The surface this binder covers is an acidic patch of helices, flanked by loops that offer aromatic rings, a proline and exposed backbone. It belongs to a DUF2513 domain-containing protein from Burkholderiales, and our sequence may be just one domain of it.

Here is the target: MKRDWDTIRSVLEEIEGLGEQQFQGAQYSYGQDTPPDETERVRHLLLLRDAGFIQGVRFDSLGGPGIASPELTWEGHELLDIIRSKTVWTKVKSMAKDKGLELSLDAVKALGKVALDQVIGGIA

And here is the starting binder, a nanobody: EVQLQASGGGLVQAGGSLRLSCAASRSLSDFLRMGWYRQAPGKQRELVASITSDGTIKYPDSVKGRFAISRDNAENTVYLQMNSLKPEDTAVYYCNTRFRGGKHFWGQGTQVTVSS

Modelled complex:
């Protein structure tokens, strides 16, 4: 599965919205009605759950695994804050490029902390 | 329950244009994403345009520059403007929405046939 940071941002934003709206009964799966391009979105959601950024109940369906009642973890909120800020996210990408690093979840989390410090220092 | 009604298909010569409509039974503000898909005989259904609630639009390379998705919130309708049509665009076209909480809904298809 190819990691897509626009998809990761979009997924985290959607899950954040469920909590803010106190939405009940959310289920994300590879169901028969899921469009082909949206199966990657479900894969990213499961990846984020396995990595500790989303919590929720995993279940199996005819089309594959799914997740029920997803919520952002503390780390999920922190990751979203990094990747949805244009200024911070641009710095993270630049730092990764300068260091020859791939944008793994761990690398983005680590670089995001440094990038945030630089942005705050630059604003002052 | 969400109902989607796709219309506007037809027969058109290569180089021509068509505008497809997808009327929703609910306010478009209830959807996180709306998309147009197409399926030719013997092929899998594929994305041709999508628009998210924040206005982000995506197209595959095969239609980029020729197709344009838009929406009219007052009419609860999503449009697909198809220009410079090619015989390869011949397919049944479907609309789909992602509703809050992870559910997807499909409309009935509308046939587009592009003759040479």
């Amino acid at each position: 599965m190819k990691r897509d940071w626009d998809t990761i941002r979009s997924v985290l934003e959607e899950i954040e919205g469920l909590g803010e709206q106190q939405f009940q009964g959310a289920q994300y799966s590879y169901g028969q009605d899921t469009p082909p391009d949206e199966t990657e979105r479900v894969r990213h959601l499961l990846l984020l759950r396995d990595a500790g950024f989303i919590q929720g109940v995993r279940f199996d369906s005819l089309g594959g695994p799914g997740i029920a009642s997803p919520e952002l973890t503390w780390e999920g909120h922190e990751l979203l804050d990094i990747i949805r800020s244009k200024t911070v996210w641009t710095k993270v990408k630049s730092m990764a490029k300068d260091k020859g690093l791939e944008l793994s979840l761990d690398a983005v989390k680590a670089l995001g902390k440094v990038a945030l410090d630089q942005v705050i220092g630059g604003i002052a | 329950e969400v109902q989607l009604q796709a219309s506007g298909g037809g027969l058109v010569q290569a180089g021509g244009s068509l505008r497809l409509s997808c009327a929703a039974s609910r306010s478009l503000s209830d959807f996180l994403r709306m998309g147009w898909y197409r399926q030719a005989p013997g092929k899998q259904r594929e994305l041709v345009a999508s628009i998210t609630s924040d206005g982000t639009i995506k197209y595959p390379d095969s239609v980029k520059g020729r197709f344009a998705i838009s929406r009219d919130n007052a009419e609860n309708t999503v449009y697909l403007q198809m220009n410079s049509l090619k015989p390869e665009d011949t397919a049944v076209y479907y609309c789909n929405t992602r509703f809050r909480g992870g559910k997807h809904f499909w409309g009935q298809g509308t046939q587009v046939t592009v003759s040479s």

We number each chain sequentially, without antibody conventions. The structures and binding effects are all computed, not measured, and may be mistaken.

At the outset, the binder's CDR1 rests Leu32 on the target's Glu14, while its Arg33 forms salt bridges with the target's Asp37 and Glu38. From CDR3, Arg98 pairs with the target's Glu14 and Glu38, close to the like-charged Arg41. The framework contributes Tyr37 and Trp106, both lying against the target's Pro35. Each mutant is built on the best design so far, the incumbent, and compared with it.

We begin with glutamate in place of Leu32. The predicted effect on affinity is severely detrimental. Leucine lies against the target's Glu14, and the mutant has no reliable pose. Putting one carboxylate beside another plausibly trades packing for repulsion.

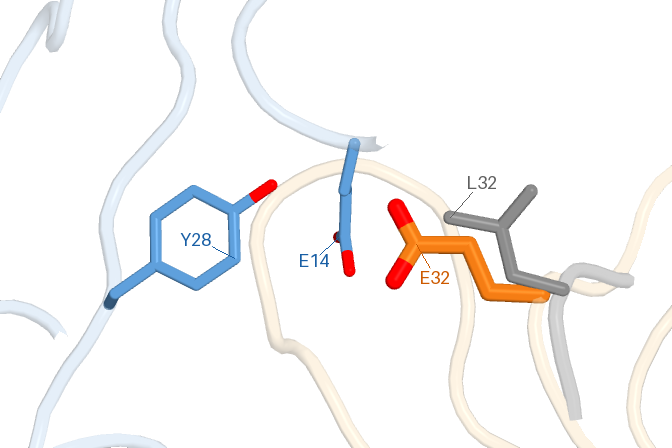
Glutamate in place of Leu32, overlaid on the earlier pose near the target's Glu14 and Tyr28, with the old side chain gray, the new one orange and target residues blue. Throughout, dashed lines are the polar contacts of just the one model drawn; the text follows the consensus of the predictions, so the two can differ.

Now take phenylalanine in place of Leu32 and serine in place of Arg98. What this does to predicted binding is reduce it sharply. No trustworthy pose emerges. Serine cannot replace arginine's salt bridges to the target's Glu14 and Glu38, which makes it a suspect, but we cannot separate the substitutions.

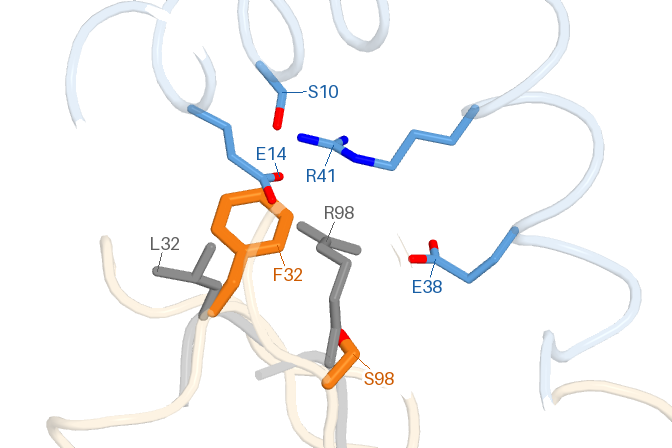
Phenylalanine in place of Leu32 and serine in place of Arg98, overlaid on the earlier pose near the target's Glu14, Glu38 and Arg41.

Valine in place of Asn96, with alanine in place of Gly101, presumably makes the binder far inferior to the incumbent. Asn96 sits on the target's Pro35, and Gly101 makes a backbone hydrogen bond with the target's Gln27. The mutant cannot be placed with confidence, and either change could be responsible.

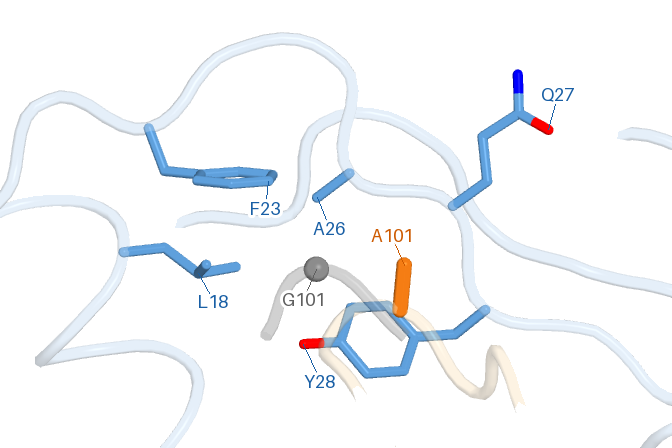
Alanine in place of Gly101, overlaid on the earlier pose near the target's Phe23, Gln27 and Tyr28.

The next mutant has valine in place of Arg100, phenylalanine in place of Gly102 and threonine in place of His104. It is predicted to bind much worse. In the incumbent, Arg100 leans on the target's Phe23, Gly102 hardly reaches the target, and His104 lies across its Asp33, Thr34, Pro35 and Glu38. Without a dependable new pose, we cannot assign blame.

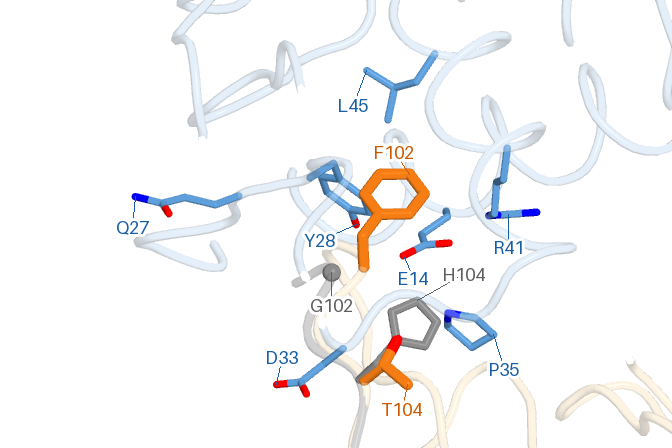
Threonine in place of His104 and phenylalanine in place of Gly102, overlaid on the earlier pose near the target's Tyr28, Asp33 and Pro35.

If we put alanine in place of Gly101 on its own, binding is likely to be far poorer. One added methyl group is enough to leave the pose uncertain. Glycine can adopt backbone angles that other residues resist, and the loop may need them to meet the target's Gln27.

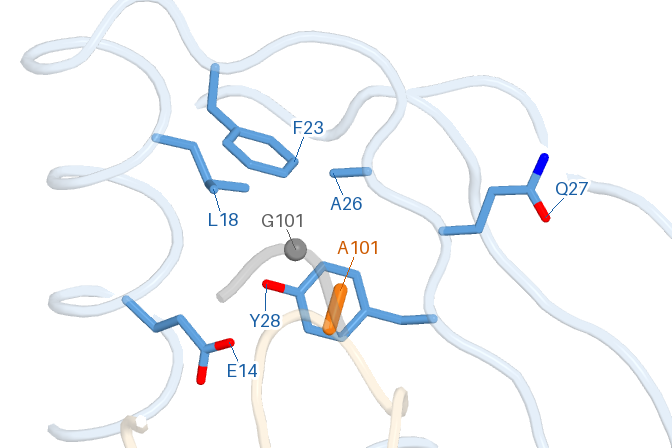
Alanine alone in place of Gly101, overlaid on the earlier pose near the target's Ala26, Gln27 and Tyr28.

Consider tyrosine in place of Leu32, lysine in place of Arg33 and valine in place of Arg100. The expected effect on affinity is beneficial. Tyrosine still rests on the target's Glu14, lysine keeps the salt bridges to Asp37 and Glu38, and valine contacts Leu18 as well as Phe23, a hydrophobic pair that should suit it. The binder's Gly101 also gains a backbone hydrogen bond to the target's Tyr28, though some packing is lost elsewhere. The substitutions share the credit, and all three enter the new incumbent.

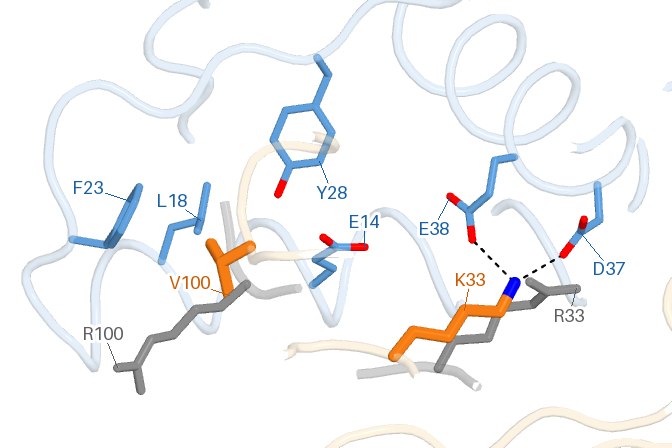
Lysine in place of Arg33 and valine in place of Arg100, with the target's Leu18, Phe23, Asp37 and Glu38.

What about glutamate in place of Tyr32 and proline in place of Val100? Modelled binding falls steeply, and no convincing pose remains. We again have an acid where the binder meets the target's Glu14, while proline could distort the loop that reaches Leu18 and Phe23.

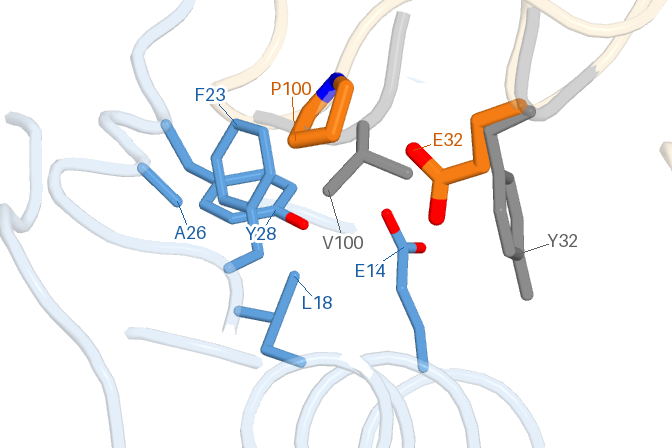
Glutamate in place of Tyr32 and proline in place of Val100, overlaid on the earlier pose near the target's Glu14, Leu18 and Phe23.

Tyrosine in place of Gly102 presumably leaves the binder inferior to the incumbent. Yet where glycine only grazes the target's Gln27 and Tyr28, tyrosine lies against both, reaches Ser29 and makes a backbone hydrogen bond with Gln27. These added contacts do not explain the decline.

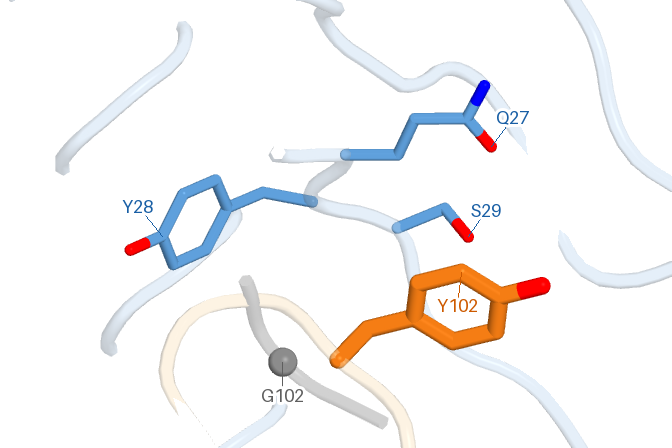
Tyrosine in place of Gly102, with the target's Gln27, Tyr28 and Ser29.

Another mutant carries aspartate in place of Tyr32, serine in place of Gly101 and asparagine in place of Gly102. We expect it to bind much worse. Its pose is unreliable, but two likely liabilities are familiar: an acid facing the target's Glu14, and loss of the glycine whose backbone bonds to Tyr28. We learn little about the asparagine.

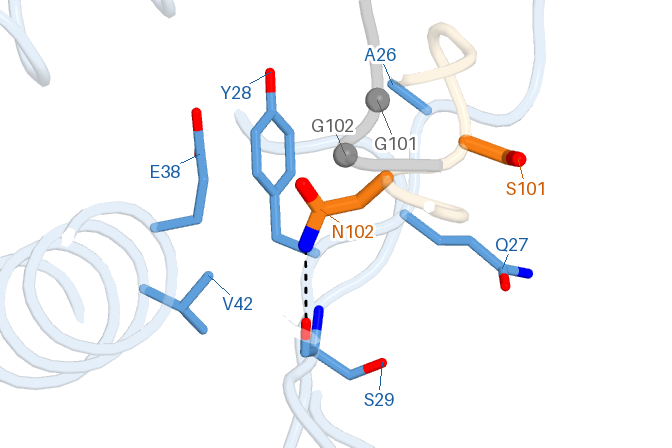
Asparagine in place of Gly102 and serine in place of Gly101, with the target's Gln27, Tyr28 and Ser29.

With tyrosine in place of Asn96 and tyrosine in place of Phe99, binding is likely to be better. Asparagine by now only brushes the target's Pro35, whereas Tyr96 settles against Pro35 and Glu38, and aromatic rings generally sit well on proline. The binder's His104 gives up Pro35 and hydrogen-bonds to the target's Asp33. Tyr99 makes only glancing contact with Glu14, where phenylalanine had no steady contact. Position 96 looks the likelier contributor, but the pair is tested together, and both join the incumbent.

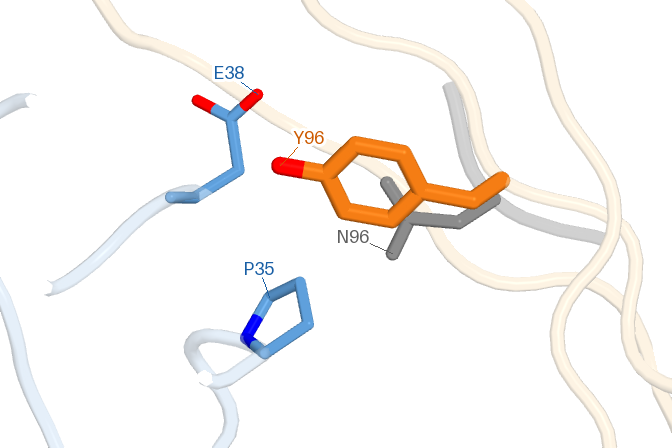
Tyrosine in place of Asn96, with the target's Pro35 and Glu38.

Next come isoleucine in place of Val100 and isoleucine in place of Gly101. The computed effect on affinity is detrimental. Ile100 trades the target's Leu18 for Phe23 and Ala26, and takes over the backbone bond with Gln27, while position 101 loses its bonds to Gln27 and Tyr28. Despite gains elsewhere, the binder's Arg98 also loses its salt bridge to Glu14. The loop seems to have shifted to a less favorable seat.

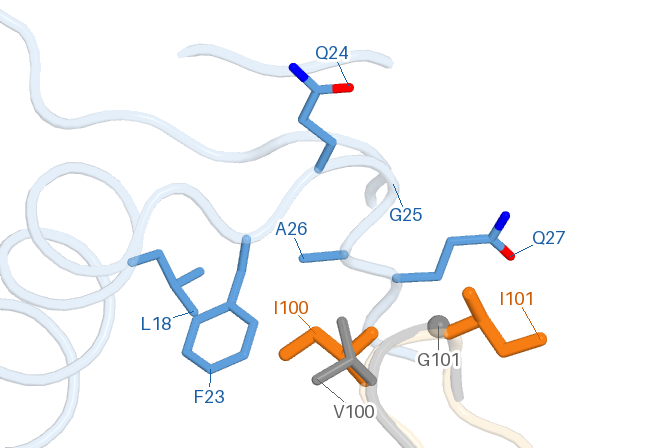
Isoleucine in place of both Val100 and Gly101, with the old binder overlaid on the new pose near the target's Leu18, Phe23, Ala26 and Gln27.

Threonine in place of Tyr32, together with asparagine in place of Arg98, cuts predicted binding drastically. Threonine scarcely reaches the target's Glu14, and asparagine offers a hydrogen bond to Glu38 where arginine had salt bridges to both glutamates. The binder's Val100 also leaves Leu18. Shortening both side chains probably costs the grip around Glu14.

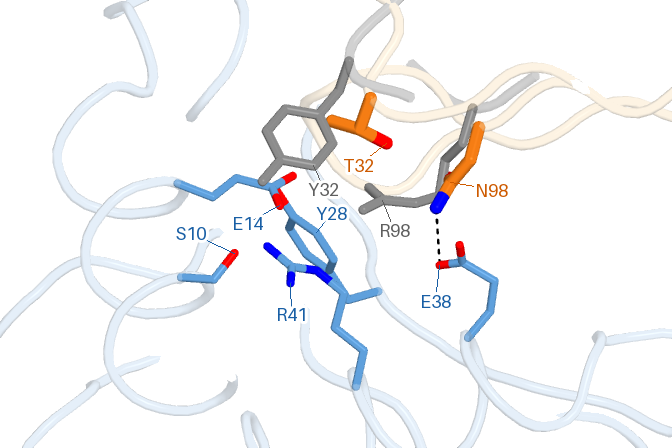
Asparagine in place of Arg98 and threonine in place of Tyr32, with the target's Glu14, Glu38 and Arg41.

Phenylalanine in place of Tyr96, plus serine in place of Arg98, should make the binder far inferior to the incumbent. Both original residues contact the target's Glu38, and the mutant finds no credible pose. Losing arginine's charge is a plausible cause, though the missing tyrosine hydroxyl may matter too.

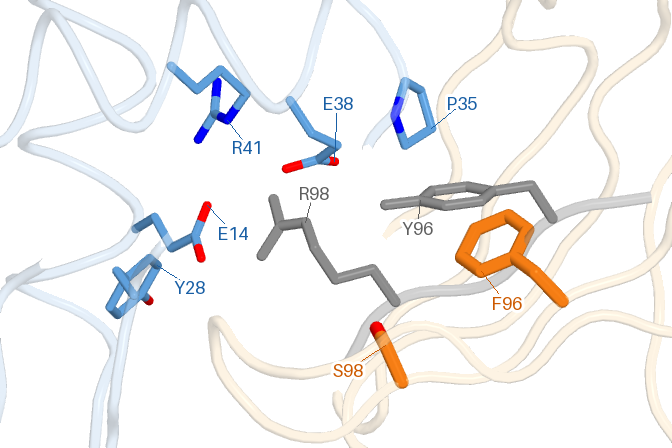
Serine in place of Arg98 and phenylalanine in place of Tyr96, with the target's Glu14, Pro35 and Glu38.

The mutant with just valine in place of Tyr96 is predicted to bind much worse. Tyrosine's contacts with the target's Pro35 and Glu38 disappear. The binder's His104 picks up both residues but loses its hydrogen bond to Asp33. A short, branched, nonpolar side chain apparently cannot do tyrosine's job here.

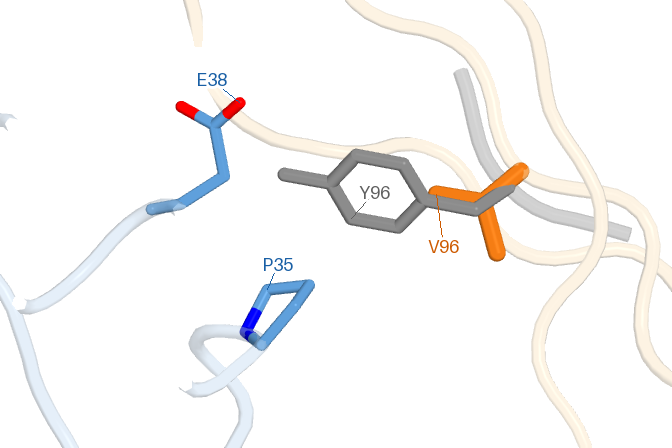
Valine in place of Tyr96, with the target's Pro35 and Glu38.

If serine goes in place of Gly102, binding is likely to be better. Glycine hardly engages the target, but serine rests on Tyr28, hydrogen-bonds to the backbone of Ser29, and takes over from the binder's Gly101 the backbone bond with Gln27. The binder's Val100 also regains Phe23. Since tyrosine fared worse here, a small hydrogen-bonding side chain may be what fits this loop. Serine stays in the incumbent.

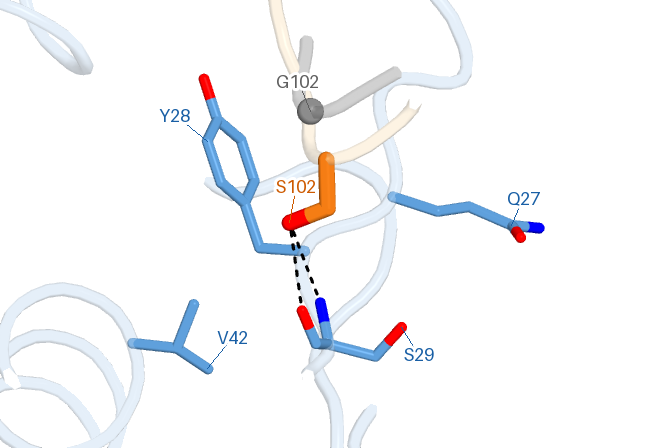
Serine in place of Gly102, with the target's Gln27, Tyr28 and Ser29.

Now we try isoleucine in place of Leu28, serine in place of Asp54 and leucine in place of Ile57. No appreciable effect on affinity is expected. None of these CDR1 and CDR2 positions holds a steady contact with the target, before or after, which probably explains the indifference. We keep the incumbent.

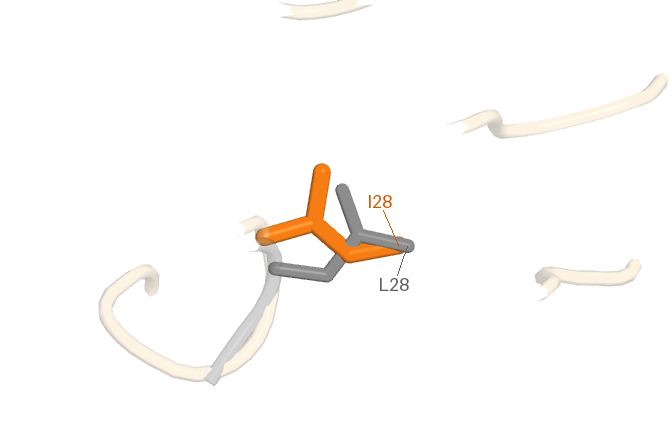
Isoleucine in place of Leu28, with no target residue near enough to draw.

What methionine in place of Arg98 does to predicted binding is reduce it. Methionine still lies against the target's Glu38 and removes the like-charge pairing with Arg41, but the salt bridges to Glu14 and Glu38 are gone. So are the binder's contacts from Val100 to Leu18 and from Gly101 to Tyr28. This single substitution suggests that the positive charge is worth its awkward neighbor.

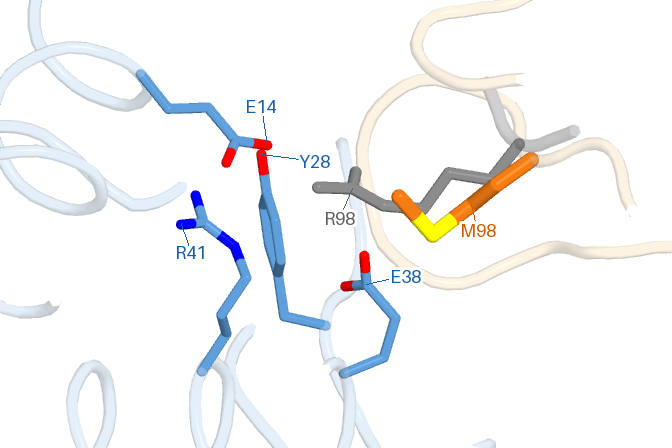
Methionine in place of Arg98, with the target's Glu14, Glu38 and Arg41.

Valine in place of Tyr32, arginine in place of Lys33 and phenylalanine in place of Tyr96 presumably make the binder far inferior to the incumbent. Arginine preserves the salt bridges to the target's Asp37 and Glu38, but valine only skims Glu14, and phenylalanine has no steady hold on Pro35. Lost packing may be the trouble, though no one substitution is isolated.

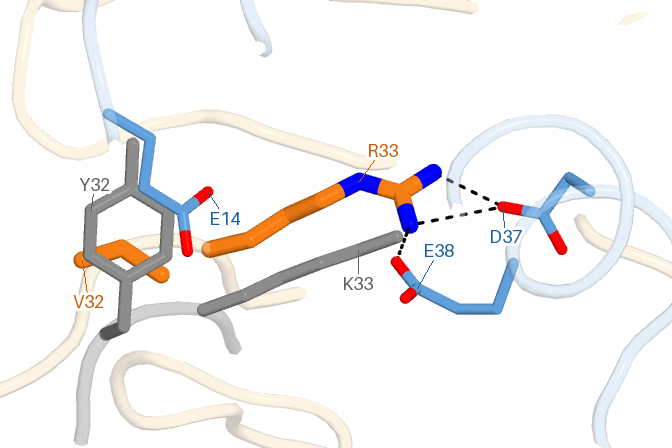
Arginine in place of Lys33 and valine in place of Tyr32, with the target's Glu14, Asp37 and Glu38.

The mutant with leucine in place of Gly101 is expected to bind much worse. Leucine finds the target's Ala26, but the backbone hydrogen bond to Tyr28 is lost. As with alanine, a side chain here seems to disturb the way the loop meets the target.

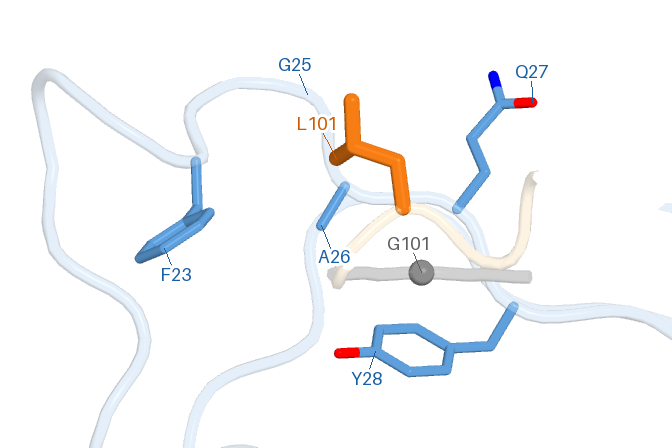
Leucine in place of Gly101, with the target's Ala26, Gln27 and Tyr28.

That leaves the incumbent as our best design overall, carrying Tyr32, Lys33, Tyr96, Tyr99, Val100 and Ser102. It is predicted to bind far better than the starting nanobody, with a confidently modelled interface.

Here is its sequence: EVQLQASGGGLVQAGGSLRLSCAASRSLSDFYKMGWYRQAPGKQRELVASITSDGTIKYPDSVKGRFAISRDNAENTVYLQMNSLKPEDTAVYYCYTRYVGSKHFWGQGTQVTVSS

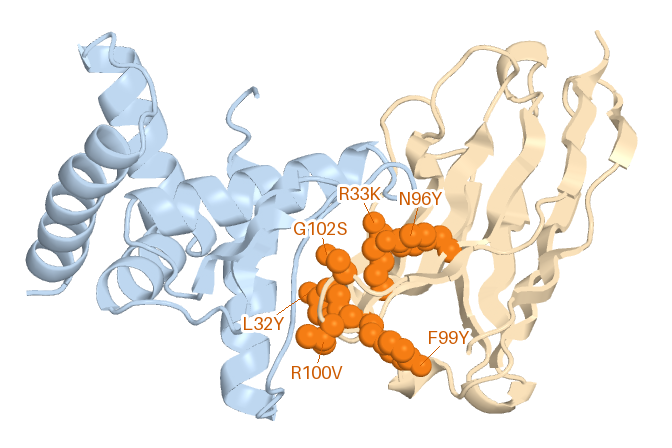
The final complex, with the target pale blue, the binder pale orange and the side chains that differ from the start as orange spheres.

So what does this target want? The predictions favor positive charge facing its acidic helices: lysine or arginine at binder position 33 for Asp37 and Glu38, and arginine at 98 for Glu14 and Glu38. They favor tyrosine at 96, on the target's Pro35, and a large uncharged residue at 32, on Glu14, with tyrosine in the best design. Around these, the binder's Tyr37, His104 and Trp106 hold the target's stretch from Asp33 to Asp37, although none is tested alone.

Along CDR3, the predictions favor a compact run: valine at 100 against the target's Leu18 and Phe23, glycine at 101, and serine at 102 bonding to the backbone of Gln27 and Ser29. Valine's benefit, like that of Tyr32, is seen only in combination.

What the predictions tell us to avoid is an acid at 32, a neutral residue at 98, valine at 96, any of the side chains tried at 101, and a bulky ring at 102, even one that adds contacts.